# Reshaping a minibinder for ribosome hibernation promoting factor

The target is ribosome hibernation promoting factor from Nitrospirota.

Target sequence: MQLRITGRHVEVTAALRRYLETRMKRLERYGPTLGPVQVVLGVEKFRHTAEVVLTLNGAVIQAKTSTKDLYVSIDQLFDKISNQMRKHKEKLVSHKPARVSARRAALDVREAEPKSVGLKTVRPSLRRLTIAEALERLGAQPSALVVFVDAASNRVQVVRRLEPDSIELIDPQPV

Starting binder sequence: SDEELLEEYRENYARNDRSMEAMEEYRRERRARGEAEDEEEEEEDFLLAVSIMRESDREMEERVRRRMA

Folding the sequences together gives this model.
């Protein structure tokens, strides 16, 4: 995570940076792909302000707080941005309710070739796994797959099930 | 001056105490509203902030000690 902190009439000490880094690192639980996070701390008419701007999945998310205490402003800022990120994540999931989406996904897999209407973008978290660990995560259903970073080669690989007893390892090679 | 440094130390110490009290109050209010998500993480974050403020207090105390030695 890239974190940029700017102080407006507020000194950004190494200790204060450590506090912000710890709090903002917890935001990674809402998605692995956080863009650069910008935090601005300031003083405005005897109030301490804190503002954050970040990008999650192409959406700009921002919050601003103002209280009489800098640390309280930071804590409130974290709560606001976490709530917005949680709601953003819920919108992505709830666009298609999980039970209905699971049934539709299964049906779409059975019919995907003739009914593909356009490009759908999926951005799963890339986990660092061994091939053995990837195989453990691989589902038994037809066309199940796992995309991961192979711990041994440090290359992105895919394992996918072709048949109940047949698994393919796809190991893309740079050209 | 020595008096200005002592005043800065006292002001910094008092400010850190007020911040700790304000943070505790905010956490109580949020818990009362049912907005607390993870009490263990919140405690860790609070203890980190206290550690930071106590380190600041120690740094100022050391400055006073060196100036007056």
């Amino acid at each position: 995570m890239q974190l940029r902190i700017t102080g407006r009439h507020v000194e950004v000490t190494a200790a204060l940076r450590r506090y912000l880094e710890t709090r903002m690192k917890r935001l990674e639980r809402y998605g692995p792909t956080l863009g650069p996070v910008q935090v601005v701390l300031g003083v405005e008419k005897f109030r301490h302000t804190a503002e954050v701007v970040l990008t999650l999945n192409g959406a700009v998310i921002q919050a601003k707080t103002s209280t009489k205490d800098l640390y309280v402003s930071i804590d409130q800022l974290f709560d606001k941005i976490s709530n917005q990120m949680r709601k953003h994540k819920e919108k992505l999931v709830s666009h298609k309710p999980a039970r209905v989406s699971a049934r539709r996904a299964a049906l779409d897999v059975r019919e995907a070739e003739p009914k593909s209407v356009g490009l759908k973008t999926v951005r799963p978290s890339l986990r660092r796994l061994t091939i053995a660990e990837a195989l453990e995560r691989l589902g038994a259903q037809p066309s199940a797959l796992v995309v991961f970073v192979d711990a041994a080669s440090n290359r992105v690989q895919v394992v996918r099930r072709l048949e109940p007893d047949s698994i393919e390892l796809i190991d893309p090679q740079p050209v | 001056s020595d008096e200005e440094l002592l005043e800065e130390y006292r002001e910094n110490y008092a400010r850190n105490d007020r911040s700790m009290e304000a943070m505790e109050e905010y956490r109580r209010e949020r818990r009362a509203r049912g907005e607390a998500e993870d009490e263990e993480e919140e405690e860790e974050d609070f203890l980190l902030a206290v550690s930071i403020m106590r380190e600041s207090d120690r740094e100022m105390e050391e400055r006073v000690r060196r100036r007056m030695a």

Every structure and outcome here is a computed prediction about the interface, and none is a laboratory measurement.

## Mutant 1

Q: What happens when Asp45, in the binder's second helix, changes to Met?

A: Computed binding goes up sharply. Asp45 forms salt bridges with target Arg23 and Arg26, whereas Met45 lies against target Tyr19, Thr22 and Arg23, and binder Glu42 picks up a bridge to Arg23. The aromatic ring and the carbon stem of arginine probably reward a flexible, nonpolar partner, despite the surrounding positive charge. This mutant becomes the working design.

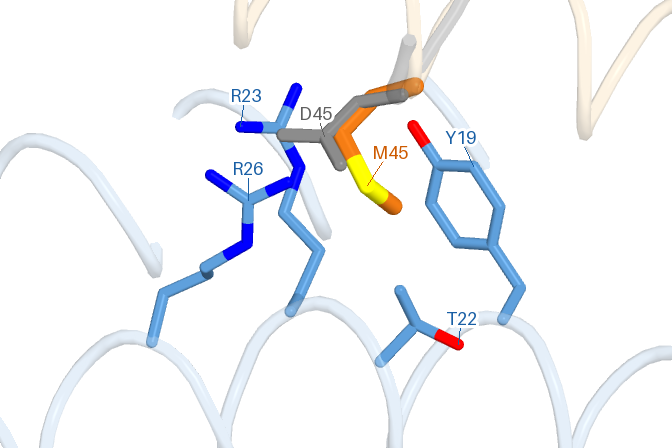
Binder Asp45 to Met, with the old side chain gray, the new one orange, and target Tyr19, Thr22, Arg23 and Arg26 blue. Throughout, dashed lines are the polar contacts of just the one model drawn; the text counts only contacts that most of the models share.

## Mutant 2

Q: How does the binder fare with Glu37 to His in the loop and Glu41 to Ile in the second helix?

A: The pair is predicted to weaken binding greatly. Glu37 only grazes target Arg86, but Glu41 bridges to target Arg26 and Arg29. The mutant cannot be placed reliably on the target. Losing those bridges is a plausible cause, although the two changes are not separated.

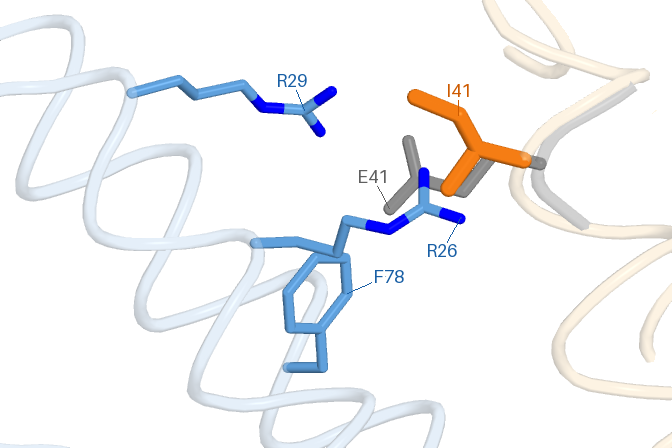
Binder Glu41 to Ile, overlaid on the earlier pose, with target Arg26, Arg29 and Phe78.

## Mutant 3

Q: What does binder Glu41 to Asp do?

A: Computed binding holds about level. The shorter acid keeps the salt bridge to target Arg26 and loses the one to Arg29, which suggests that one bridge suffices here. The working design retains Glu41.

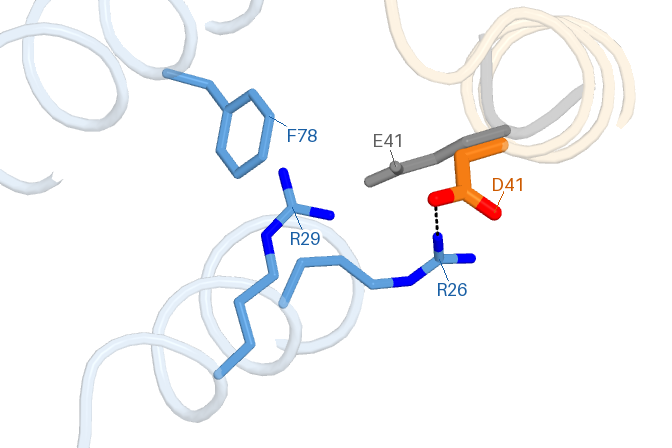
Binder Glu41 to Asp, with target Arg26, Arg29 and Phe78.

## Mutant 4

Q: What follows from Tyr26 to Asn in the binder's first helix, with Asp38 to Gly in its loop?

A: Predicted binding is essentially unchanged. Tyr26 rests on target Val72, Asp75 and Gln76 and hydrogen-bonds to Asp79. Asn26 still touches Val72 and hydrogen-bonds to Gln76, perhaps compensating for its smaller surface. Gly38 gives up only a faint contact with target Arg29. Neither change is kept.

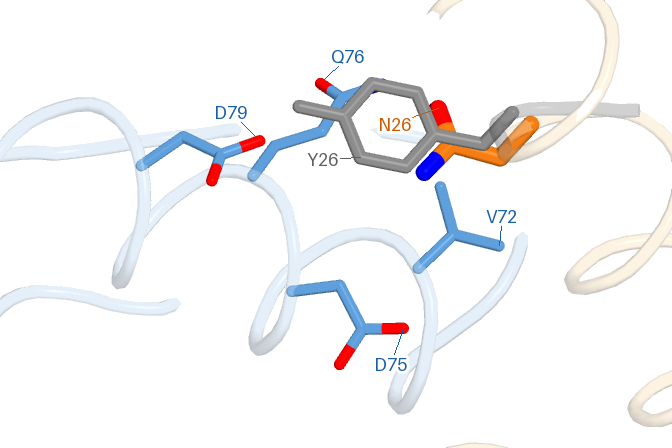
Binder Tyr26 to Asn, with target Val72, Asp75, Gln76 and Asp79.

## Mutant 5

Q: What about binder Tyr26 to Lys?

A: Computed binding goes down steeply. The tyrosine's contacts give way to a complex too uncertain to interpret. Lysine might seem a match for target Asp75 and Asp79, but this position appears to prefer a neutral hydrogen-bonding group, as in Tyr or Asn.

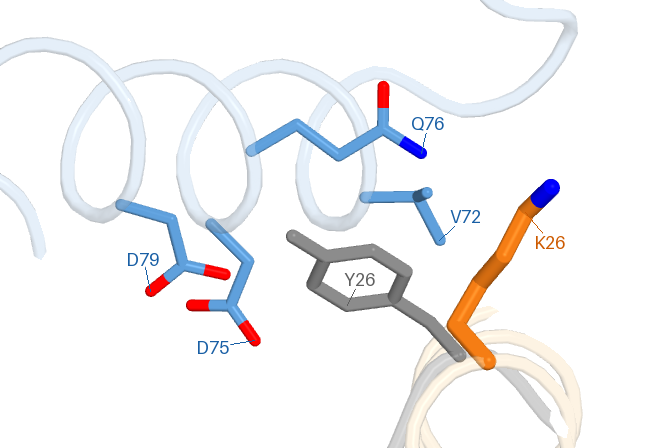
Binder Tyr26 to Lys, with target Val72, Asp75, Gln76 and Asp79.

## Mutant 6

Q: How does the binder respond to Tyr26 to Phe, with Ala49 to Val in the second helix?

A: Together they are predicted to diminish binding severely, leaving no dependable bound structure. Phe lacks the hydroxyl that bonds to target Asp79, while branched Val may crowd the spot where Ala49 meets target Tyr19 and Tyr71. Either or both could be responsible.

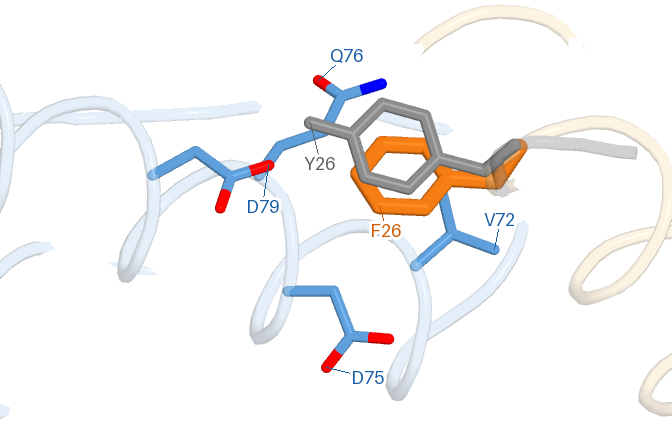
Binder Tyr26 to Phe, overlaid on the earlier pose, with target Val72, Asp75, Gln76 and Asp79.

## Mutant 7

Q: What if binder Tyr26 to Val is combined with Glu41 to Ile?

A: Computed binding goes far down, and the binder's placement is again uncertain. These nonpolar side chains can reproduce neither the hydrogen bond from Tyr26 to target Asp79 nor the bridges from Glu41 to target Arg26 and Arg29. Both mutants containing Ile41 fare badly, but neither isolates it.

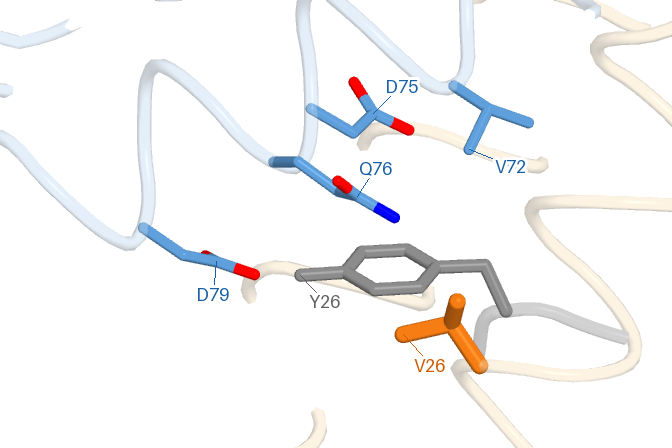
Binder Tyr26 to Val, overlaid on the earlier pose, with target Val72, Asp75, Gln76 and Asp79.

## Mutant 8

Q: What is the effect of Glu44 to Pro in the binder's second helix?

A: Computed binding stays about the same. The bridge from Glu44 to target Arg26 disappears, as does that from binder Glu41 to target Arg29. Pro44 makes no lasting contact, but binder Asp38 now pairs with Arg26, possibly offsetting the losses. Proline often strains helices, yet no net cost shows. The change is not adopted.

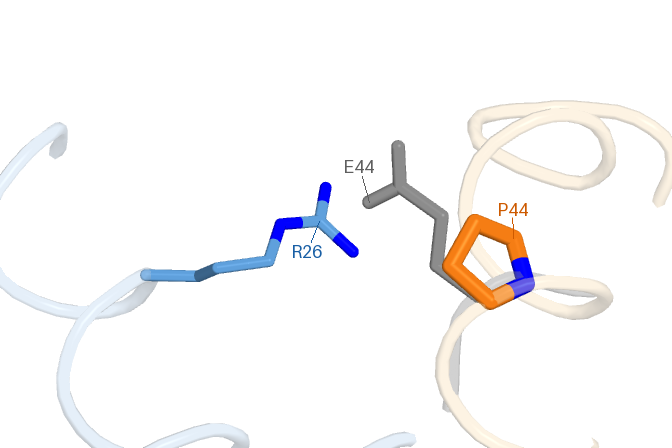
Binder Glu44 to Pro, with target Arg26.

## Mutant 9

Q: What comes of Met20 to Ile in the binder's first helix and Leu48 to Glu in its second?

A: This combination is predicted to strengthen binding. Leu48 leans on target Tyr19 and Thr22, while Glu48 instead bridges to target Arg23 and Arg26. Binder Arg27 also gains a bridge to target Asp75, though binder Glu42 loses its bridge and Met45 leaves Tyr19. Neither residue at position 20 engages the target consistently, so the new acid is the likelier, though unproven, contributor. Both changes enter the working design.

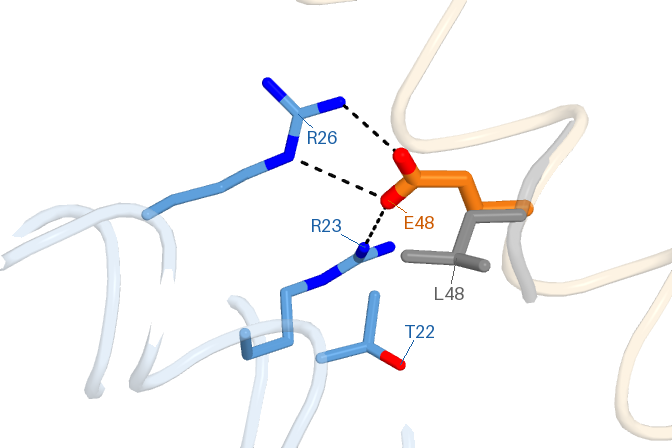
Binder Leu48 to Glu, with the old binder overlaid on the new pose and target Thr22, Arg23 and Arg26 drawn.

## Mutant 10

Q: How does Arg30 to Lys, in the binder's first helix, turn out?

A: Computed binding goes down. Lys30 preserves the salt bridge to target Asp79 but loses arginine's close packing against it, and binder Arg27 lets go of target Asp75. Arginine's broad, flat tip seems to offer something beyond charge, and Arg30 stays.

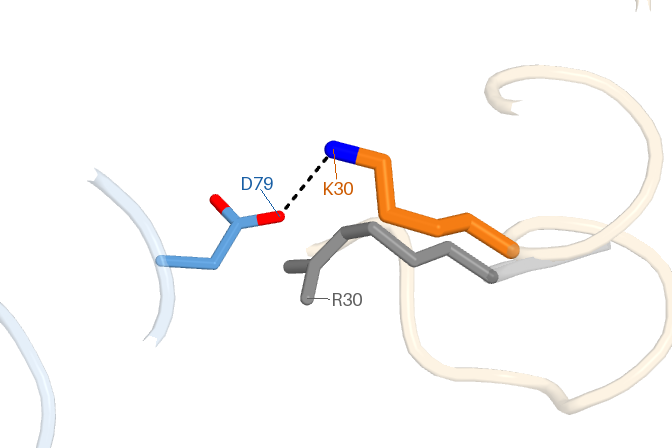
Binder Arg30 to Lys, with target Asp79.

## Mutant 11

Q: What happens with Arg27 to Lys in the binder's first helix and Ile52 to Met in its second?

A: The changes are predicted to weaken binding substantially. Arg27 bridges to target Asp75 and Asp79, whereas Lys27 finds no stable partner. Ile52 sits against target Ala15, Arg18 and Tyr19, and Met52 misses Tyr19. Both helices lose contacts, so the cost cannot be assigned to one change.

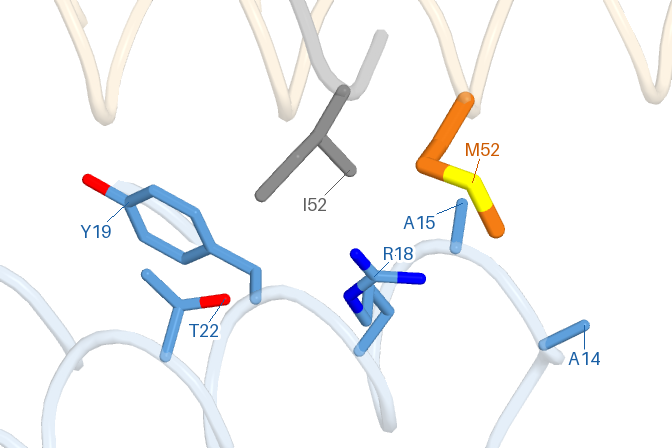
Binder Ile52 to Met, with target Ala15, Arg18, Tyr19 and their neighbors.

## Mutant 12

Q: What do Ala22 to Tyr, in the first helix, and Met45 to Gln do for the binder?

A: They are predicted to diminish binding. Tyr22 touches target Asp69, as Ala22 does. In the working design, Met45 nestles against target Arg23, Arg26 and Phe78. Gln45 adds a hydrogen bond to Arg26 but loses Phe78, and binder Glu48 loses its bridge to Arg23. This fits a nonpolar preference at position 45, though Tyr22 may contribute.

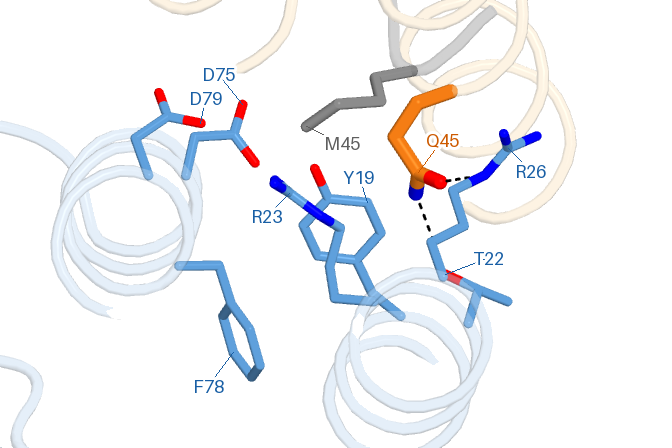
Binder Met45 to Gln, among target residues including Arg23, Arg26 and Phe78.

## Mutant 13

Q: What results from Phe46 to Gln in the binder's second helix?

A: There is no clear shift in computed binding. Either side chain merely brushes target Arg23, so the position probably contributes little to the interface. The working design keeps Phe46.

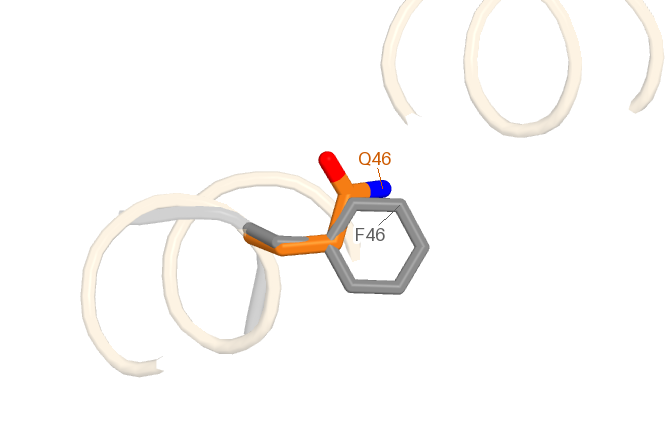
Binder Phe46 to Gln, with the old binder overlaid on the new pose and no target residue near enough to draw.

## Mutant 14

Q: How does the binder fare with Ile52 to Val and Ser56 to Arg, both in the second helix?

A: Computed binding goes down by a wide margin. Val52 keeps target Ala15 but loses Arg18 and Tyr19. Ser56 lightly touches target Ala15 and Arg18, while Arg56 settles on nothing. The binder shifts, and its Arg27 parts from target Asp75. Reduced packing or repulsion between Arg56 and target Arg18 could explain this.

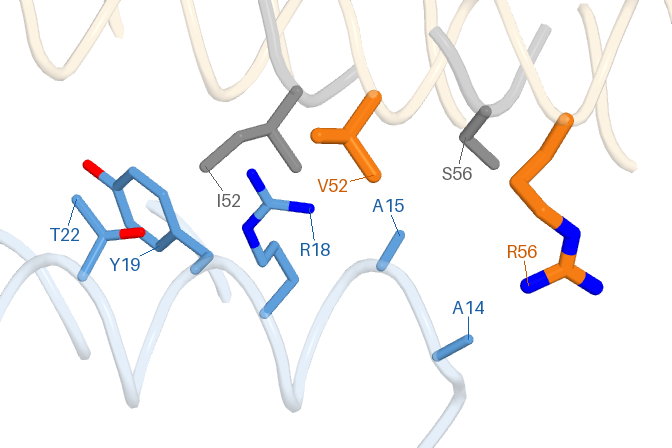
Binder Ile52 to Val and Ser56 to Arg, with target Ala15, Arg18, Tyr19 and their neighbors.

## Mutant 15

Q: What if the binder takes Met45 to His and Ile52 to Asp?

A: These are predicted to weaken binding greatly. His45 hydrogen-bonds to target Arg23 and the backbone of Tyr19 but lacks methionine's contacts with Arg26 and Phe78. Asp52 bridges to target Arg18 but gives up Tyr19. The binder moves, breaking the bridge from its Arg27 to target Asp75. The new polar bonds apparently cannot replace the nonpolar fit.

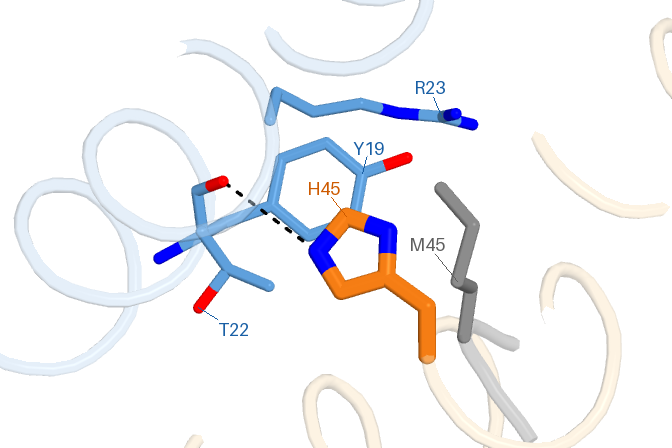
Binder Met45 to His, with the old binder overlaid on the new pose and target Tyr19, Thr22 and Arg23 drawn.

## Mutant 16

Q: What follows from binder Asp38 to Tyr together with Ile52 to Val?

A: Computed binding goes down sharply. Tyr38 reaches target Arg29, where Asp38 has no regular partner, but Val52 loses target Tyr19 and binder Arg27 loses target Asp75. Every replacement of Ile52 loses its Tyr19 contact in a much poorer mutant, which suggests the contact matters, although each comes with a second change.

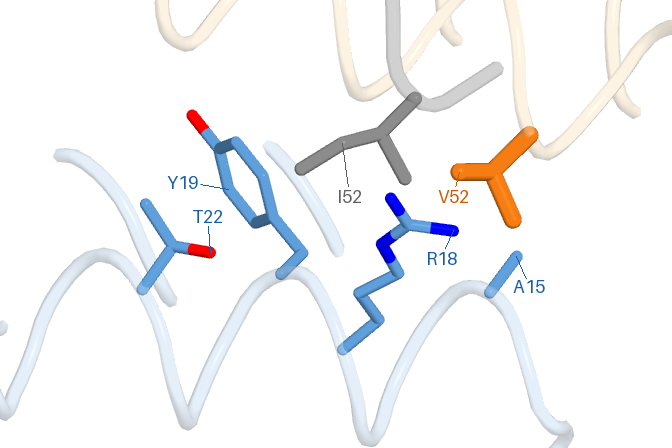
Binder Ile52 to Val, with target Ala15, Arg18, Tyr19 and Thr22.

## Mutant 17

Q: What does binder Arg27 to Leu do alone?

A: It is predicted to diminish binding heavily. Leu27 makes no persistent contact, so the bridges to target Asp75 and Asp79 vanish. The binder shifts, and its Met23 leaves target Tyr71. Those bridges appear to outweigh any repulsion between Arg27 and nearby target Arg23.

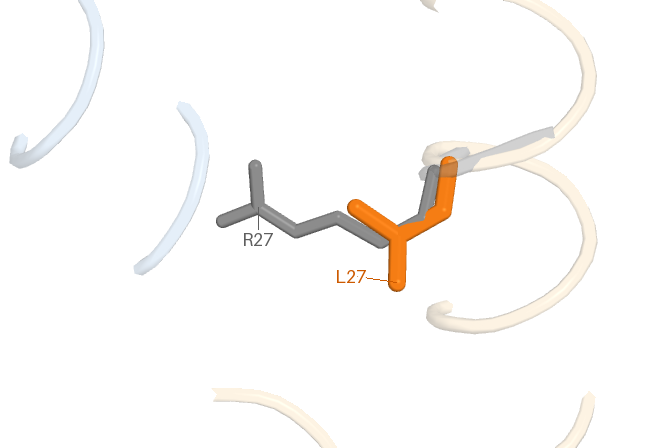
Binder Arg27 to Leu, with the old binder overlaid on the new pose and no target residue near enough to draw.

## Mutant 18

Q: What comes of Met23 to Leu in the binder's first helix and Ala49 to Gly in its second?

A: The pair is predicted to boost binding. Met23 contacts target Tyr19, Tyr71 and Asp75, and Leu23 exchanges Tyr19 for Val72. Ala49 rests on target Tyr19, while Gly49 only skims Tyr19 and Arg23. Leucine may fit the nonpolar patch better, or glycine may relieve crowding, but the contacts do not settle it. Both changes join the working design.

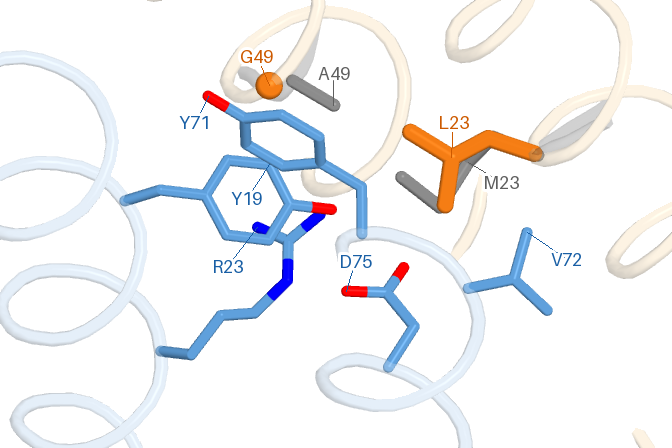
Binder Met23 to Leu and Ala49 to Gly, with target Tyr19, Arg23, Tyr71, Val72 and Asp75.

## What this target wants

The best design is mutant 18, with computed binding far above the start and a confidently predicted interface. It carries Met20 to Ile, Met23 to Leu, Asp45 to Met, Leu48 to Glu and Ala49 to Gly.

Final binder sequence: SDEELLEEYRENYARNDRSIEALEEYRRERRARGEAEDEEEEEEMFLEGVSIMRESDREMEERVRRRMA

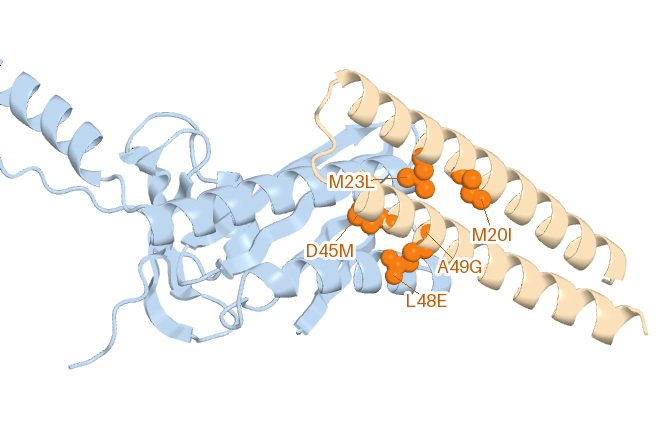
The final complex, with the target pale blue, the binder pale orange and side chains that differ from the start as orange spheres.

On the binder's first helix, the predictions favor arginines at 27 and 30, facing the target's acidic Asp75 and Asp79. Position 26 appears to need a neutral hydrogen-bonding side chain such as Tyr, and nonpolar Leu23 covers target Tyr71 and Val72.

On the second helix, they favor nonpolar Met45 against target Arg23, Arg26 and Phe78, and Ile52 against target Ala15, Arg18, Tyr19 and Thr22. Acids at binder positions 41 and 48 complement target Arg23, Arg26 and Arg29, and position 49 seems best kept small.

Single changes argue against Lys26, Leu27, Lys30 and Asp45 in the binder. Paired changes caution, less conclusively, against replacing Ile52, removing the acid at 41, enlarging 49 or placing other polar residues at 45. Overall, the predictions favor salt bridges that accompany the nonpolar contacts at 45 and 52 over bridges that replace them.